# Mutating a nanobody against a bacterial GIY-YIG nuclease family protein

Target sequence: MPASESGSYLLLLHLERPATLRIGALGVHALPAGYYLYAGSALGSGGLGARLGRHLRREKRRHWHIDYLLEAAEVVEVWVVRGGERRECDLARAALALPCASAPIPRFGASDCRCPAHLVHLPRRPRREEVGMGVEGYGAL

Starting nanobody sequence: QVQLQESGGGLVQAGGSLRLSCAVSGISGIFELMYWYRQAPGKQRELVAIITSGGKKLYADSAKGRFTISRDNTKNTVYLQMDNLKPEDTAVYYCNAEGRRSEYWGQGTQVTVSS

Predicted structure:
Amino acid sequence: MPASESGSYLLLLHLERPATLRIGALGVHALPAGYYLYAGSALGSGGLGARLGRHLRREKRRHWHIDYLLEAAEVVEVWVVRGGERRECDLARAALALPCASAPIPRFGASDCRCPAHLVHLPRRPRREEVGMGVEGYGAL
Amino acid sequence: QVQLQESGGGLVQAGGSLRLSCAVSGISGIFELMYWYRQAPGKQRELVAIITSGGKKLYADSAKGRFTISRDNTKNTVYLQMDNLKPEDTAVYYCNAEGRRSEYWGQGTQVTVSS
Repeated sequence: MPASESGSYLLLLHLERPATLRIGALGVHALPAGYYLYAGSALGSGGLGARLGRHLRREKRRHWHIDYLLEAAEVVEVWVVRGGERRECDLARAALALPCASAPIPRFGASDCRCPAHLVHLPRRPRREEVGMGVEGYGAL
Repeated sequence: QVQLQESGGGLVQAGGSLRLSCAVSGISGIFELMYWYRQAPGKQRELVAIITSGGKKLYADSAKGRFTISRDNTKNTVYLQMDNLKPEDTAVYYCNAEGRRSEYWGQGTQVTVSS
């Protein structure tokens, strides 16, 4: 089958109550309730669809830091920048620039770059328009 | 042998509705993830919606509010209800299932929306 559409994305997650989680080799972290933006990329042959499906899958081998968080938090929306250029670091920086944003787990998802983290916490639900970068969306309902 | 068979496509006027079905055969269980994609002429295949076996759904902005993905696990069938269709919805629509080490695709069903 032809290649599916590629892109980079932010997962918007909701953690209803505070949780203490082991995040792979990063160790144990206490996470406040609220909203999280996780930056990733889907540049492989399966594209955005396959990658987003993997994040929704309940039965999976935990491999990435995000897999551990997804056991406690729910995907609410996904904001995408389409194209073959890797933009996840740009998206992480945009998320961290949002009002009241913080990075509760240093280096989360950032093993192959110099970003502080690819996971950003927000006490209130962010709007897609606040991120900029021409992101488009997929919504959970 | 796993097979996915789409049906329900056709020609419809703008503002109309269609219901697509994807029947899954050749497997004794169900797939955790079922997808609808579409591909318009000259464009890349784009994700329209995802549904999990537990009923979680994700929709592209272009589909949100107009399309509804659903599944009947007892019939091993996934559906896409498409309402308020627009000419830009014209595409071949594909059903897709993801297995542990493989993926399966239907042959597609043409949806054509005339203005």

Residues are numbered sequentially along each chain, not by an antibody scheme. The binder's CDR1 and CDR2 loops cover a target helix running through G49, L52, G53 and L56. Just beyond it, target R57 forms salt bridges with binder E32 and E98. CDR2 and the framework also meet target G137 to L141, while other framework residues touch the target's N-terminus.

All structures and outcomes here are computed predictions, not laboratory measurements. Each design is made from, and compared with, the best so far, called the parent.

## L33R+E98D

Does L33R+E98D weaken or strengthen the binder's grip?

Result: It greatly weakens the predicted grip. In the parent, L33 in CDR1 rests against target G53 and R57, and E98 in CDR3 pairs with that same arginine. The mutations bring a positive charge near R57 and shorten its acidic partner. The variant cannot be placed reliably, and this pair alone cannot show which change is responsible.

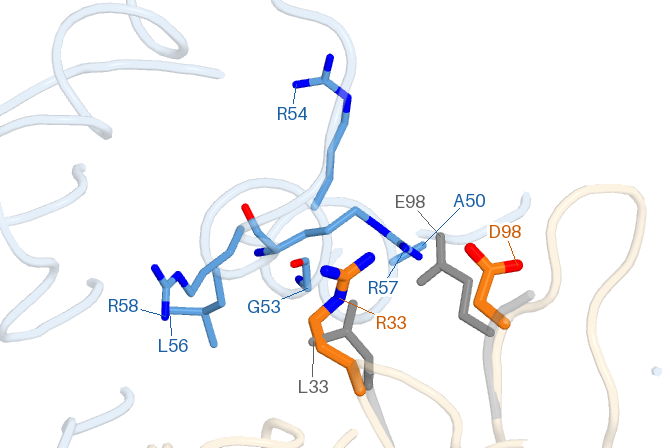
L33R+E98D laid onto the parent's pose near target G53 and R57, with old side chains gray, new ones orange and target residues blue. The close-ups each come from a single predicted structure, whose polar contacts are dashed; the description keeps to bonds found in a majority of the models.

## L33R

How does L33R alone fare against the parent?

Result: It is predicted to fare far worse. Leucine's fit against target G53 and R57 gives way to an uncertain binding position, even with binder E98 intact. Arginine is probably too long for a spot so close to the helix, and target R57 may repel it.

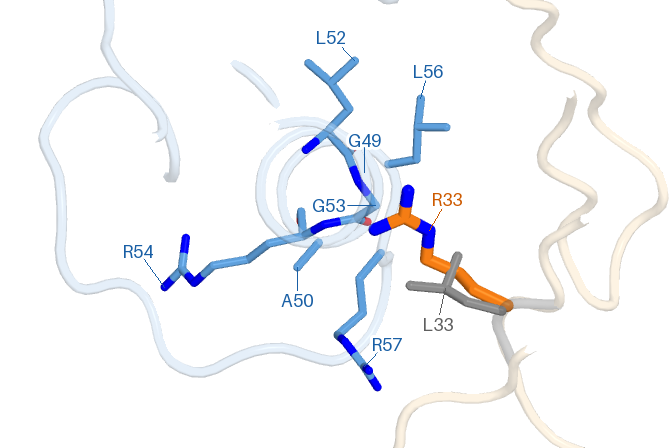
L33R laid onto the parent's pose beside target G53, R54 and R57.

## E32V

Does E32V leave binding intact?

Result: No, it impairs predicted binding. Besides its salt bridge to target R57, E32 in CDR1 hydrogen-bonds to the backbone of target R58 and E59. Valine still touches R57 but cannot make these polar bonds. Farther away, the backbone bond between binder Y59 and target G139 also disappears, so the cost may not be purely local.

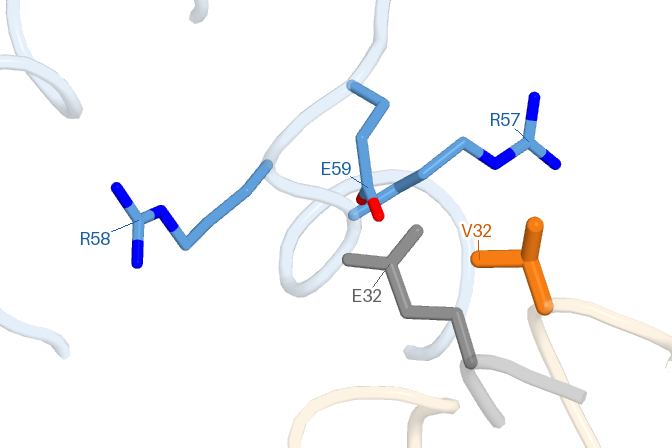
E32V beside target R57, R58 and E59.

## E32T+K56Y

Should we worry that E32T+K56Y might wreck binding?

Result: Yes, binding is predicted to worsen sharply. Threonine removes the charge that binder E32 offers target R57, while tyrosine replaces a CDR2 lysine with no consistent target contact. No dependable complex emerges, and the effects of the two mutations cannot be separated.

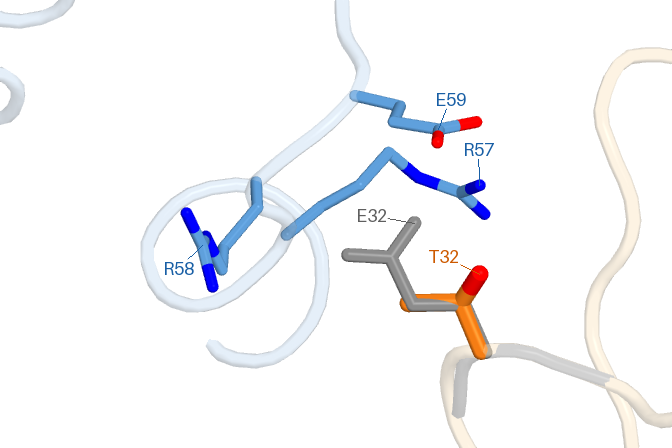
E32T laid onto the parent's pose near target R57, R58 and E59.

## L58Q

What is the binding verdict on L58Q?

Result: Unfavorable, with much weaker predicted binding. Binder L58 in CDR2 nestles among target L52, L56, V78 and Y138 to A140, a largely hydrophobic patch between helix and strands. With glutamine, the binder finds no convincing position. Burying a polar amide there probably costs hydrogen bonds to water that the patch cannot replace.

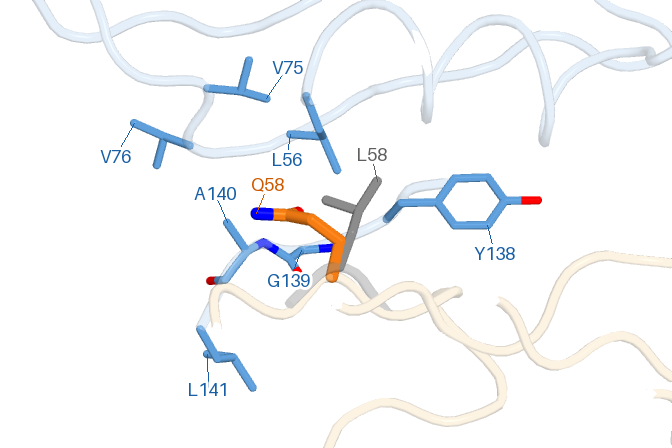
L58Q laid onto the parent's pose among target L56, Y138, G139 and A140.

## E98Y

Does E98Y impair binding to the target?

Result: Yes, modelled binding is severely impaired. Tyrosine trades the salt bridge to target R57 for contact with target A50. Binder Y35 gains a hydrogen bond to the target's G49 backbone but leaves G53, and binder D61 loses a bond to target G137. The bulky, neutral ring may unsettle the fit along the helix.

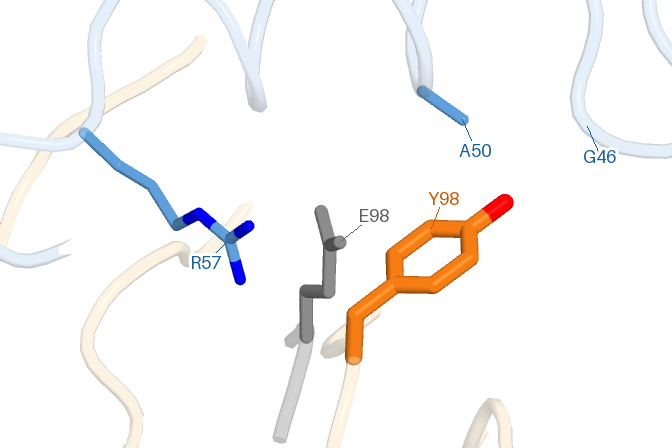
E98Y with target G46, A50 and R57.

## L33T+R101G

Does L33T+R101G loosen or tighten the grip on the target?

Result: It tightens the predicted grip, and this design becomes the parent. Threonine keeps leucine's contact with target G53 but not R57. Binder Y35, I50 and T52 gain contacts with target A50, G53 and L56, respectively, although binder E32 loses its salt bridge and its bonds to the target backbone.

A smaller residue at 33 may let the helix settle closer, consistent with the poor showing of arginine. Position 101 in CDR3 has no stable contact before or after, but glycine could alter the loop's shape and removes a positive charge, so the credit belongs to the pair.

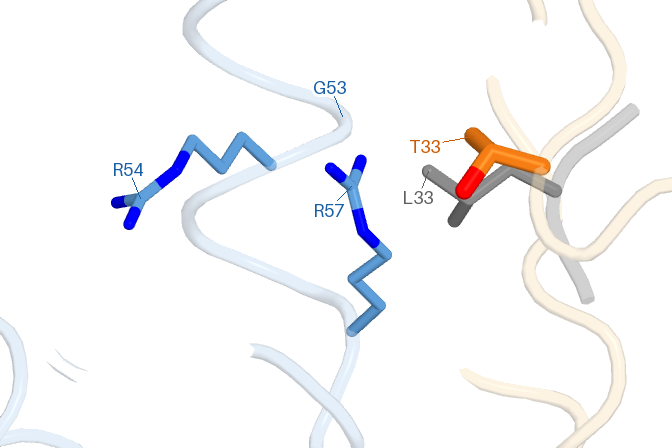
L33T beside target G53, R54 and R57.

## Y35R+I50V

How does Y35R+I50V compare with the new parent?

Result: It fares far worse in the prediction. Binder Y35 lies over target G49, A50 and G53, while binder I50 covers target L52, G53 and L56. The variant has no trustworthy placement. Glycine and alanine leave a flat helix face that plausibly suits a ring better than a charged arginine, and valine shortens the hydrophobic reach. Either change could be responsible.

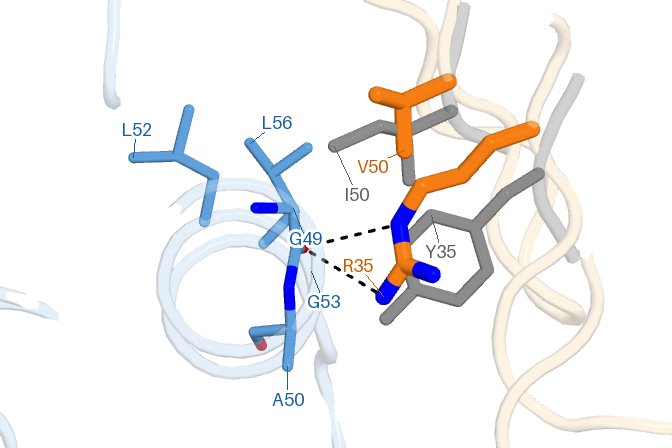
Y35R+I50V with target G49, A50, L52, G53 and L56.

## I50P+L58N

Does binding stay intact with I50P+L58N?

Result: No, computed binding deteriorates greatly. Both original CDR2 residues press against target L52 and L56, and without them the binder's position is uncertain. Proline may distort the backbone, while asparagine puts an amide in the hydrophobic patch, echoing L58Q. Neither is tested alone.

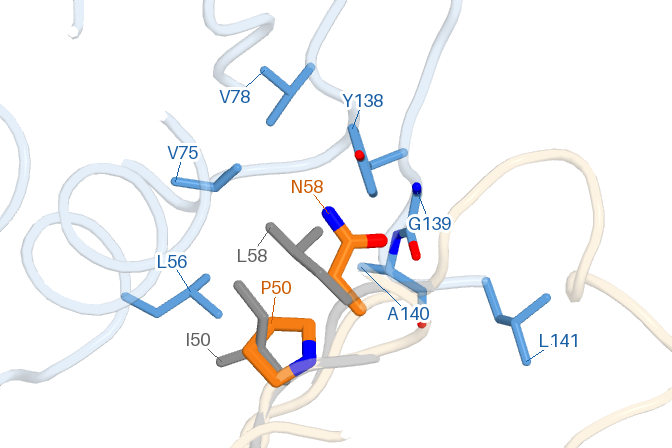
I50P+L58N laid onto the parent's pose near target L56, V78 and Y138.

## E32Q+L58W

Is E32Q+L58W cause for concern?

Result: Yes, binding is expected to worsen. In this parent, E32 only grazes target R57; glutamine lies against it and hydrogen-bonds to target E59. Tryptophan reaches target L141 and bonds to the Y138 backbone, but gives up leucine's contacts with target L56 and V78. Binder L47 also leaves target Y138. Poorer nonpolar packing may outweigh the added hydrogen bonds, though neither mutation is isolated.

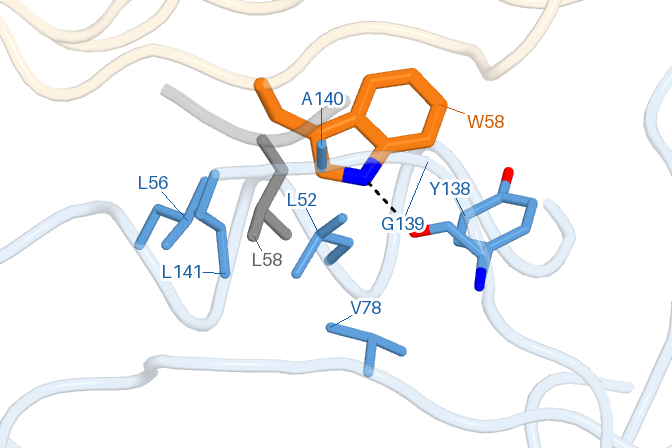
L58W among target L52, L56, V78 and Y138 to L141.

## E98M

What is the verdict on E98M?

Result: Unfavorable, with weaker predicted binding. In this parent, E98 rests against target A50, and methionine does likewise. Binder E103 gains a hydrogen bond to target S4, but binder Y35 loses target A50 and binder D61 loses a bond to target G137. Simply touching A50 seems insufficient, and glutamate's charge may matter beside this arginine-rich stretch.

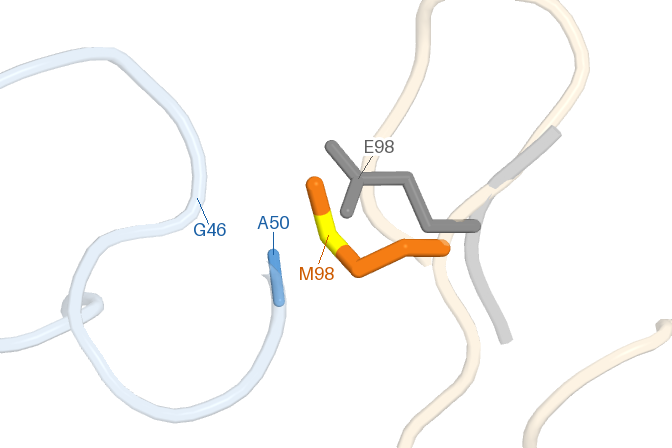
E98M near target G46 and A50.

## E98I

Does E98I impair binding?

Result: Yes, predicted binding is badly impaired. Isoleucine keeps the contact with target A50, but binder T33 and I50 lose target G53, and binder Y35 loses A50. Its branched shape may disturb packing against the helix. Like tyrosine and methionine, it also removes the negative charge.

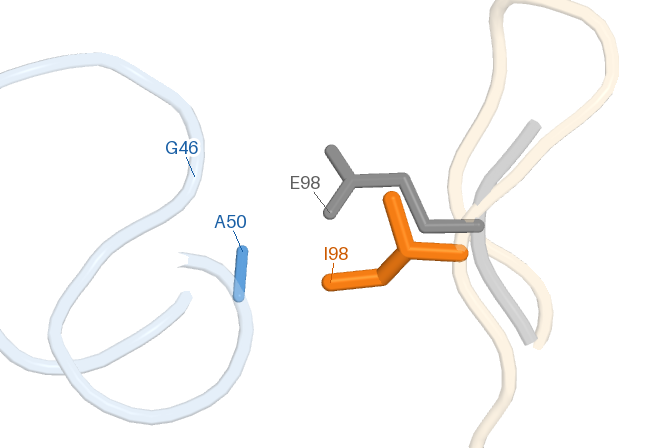
E98I near target G46 and A50.

## Y59G

Does Y59G weaken or strengthen the grip?

Result: Neither, the predicted grip is essentially unchanged, and the parent stays. Removing this CDR2 ring loses contact with target L141, yet the backbone hydrogen bond to target G139 survives. That bond needs no side chain, which probably explains the tolerance.

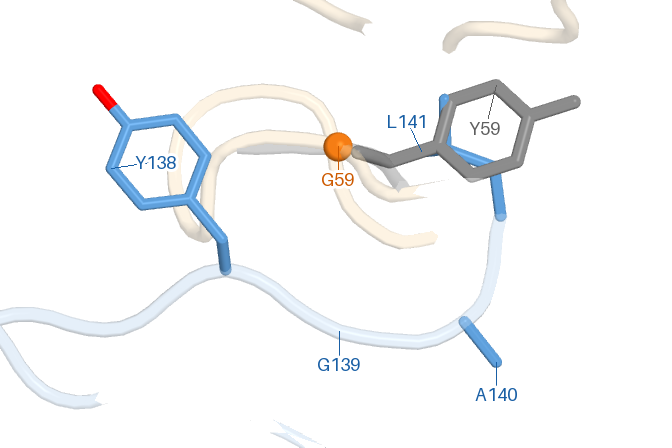
Y59G alongside target Y138 to L141.

## K57Y+Y59V

How does K57Y+Y59V fare against the parent?

Result: It is predicted to fare about equally and is not carried forward. Binder K57 only brushes target L56, G139 and A140, whereas tyrosine settles against A140. Valine at 59, like glycine, loses target L141 but keeps the backbone bond to G139, again suggesting that the main chain matters most here.

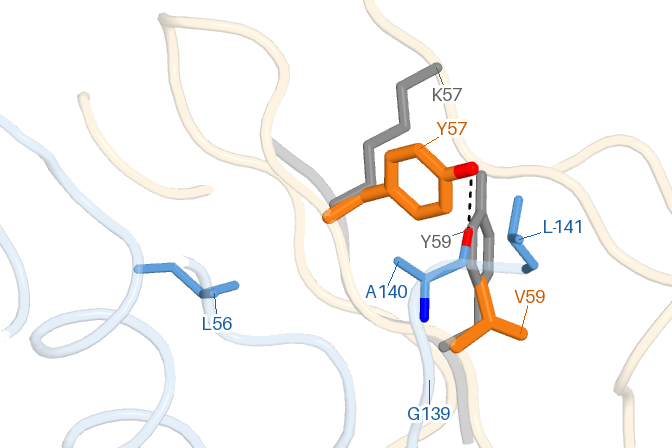
K57Y+Y59V near target L56, G139, A140 and L141.

## G54D

Does G54D leave binding intact?

Result: Yes, it improves predicted binding and is kept. Binder G54 in CDR2 has no persistent contact, while aspartate just reaches target R58. Binder E32 also gains contact with target E59. Attraction to the positive loop is plausible, but no salt bridge appears at 54, and such light contact does not fully explain the gain.

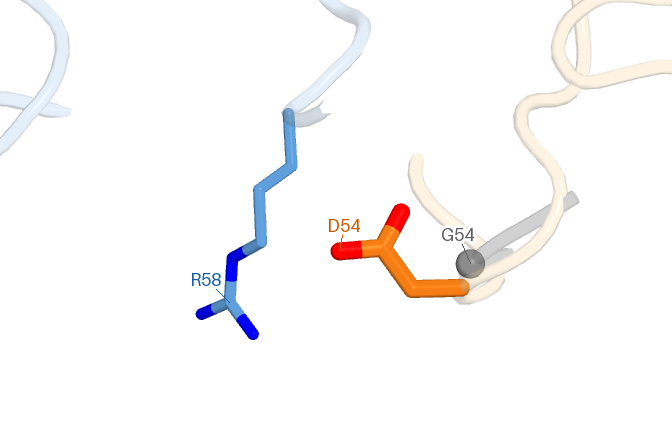
G54D near target R58.

## The best design and what this target wants

The best design carries L33T+G54D+R101G. It is predicted to bind far better than the starting nanobody, and its interface is modelled with confidence.

Final sequence: QVQLQESGGGLVQAGGSLRLSCAVSGISGIFETMYWYRQAPGKQRELVAIITSDGKKLYADSAKGRFTISRDNTKNTVYLQMDNLKPEDTAVYYCNAEGRGSEYWGQGTQVTVSS

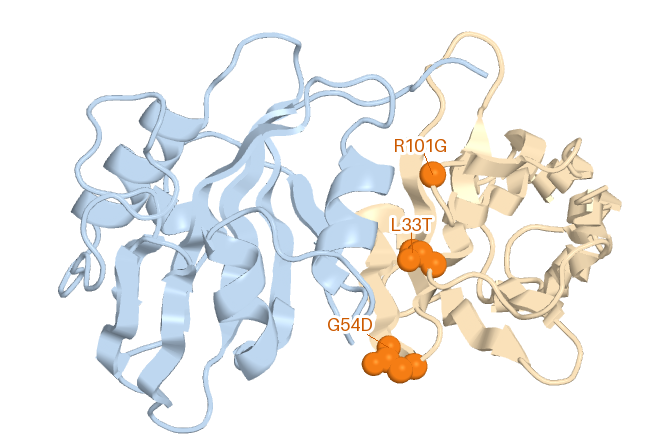
The final complex, with the target pale blue, the binder pale orange and the L33T+G54D+R101G changes as orange spheres.

The predictions favor a hydrophobic core on the target's helix and neighboring patch: an aromatic ring at binder 35, isoleucine at 50 and leucine at 58. The evidence is most direct for L58, since the others change only in pairs. Beside this core, binder D61 bonds to target R128 and G137, while binder 59 holds target G139 through its backbone and tolerates smaller side chains.

Near the target's arginine-rich stretch, the predictions favor glutamate at binder 32 and 98, aspartate at 54, and a compact threonine at 33 together with glycine at 101. They argue against arginine at 33, polar amides at 58, valine at 32 and hydrophobic or aromatic replacements at 98. They also caution against trading core packing for extra hydrogen bonds.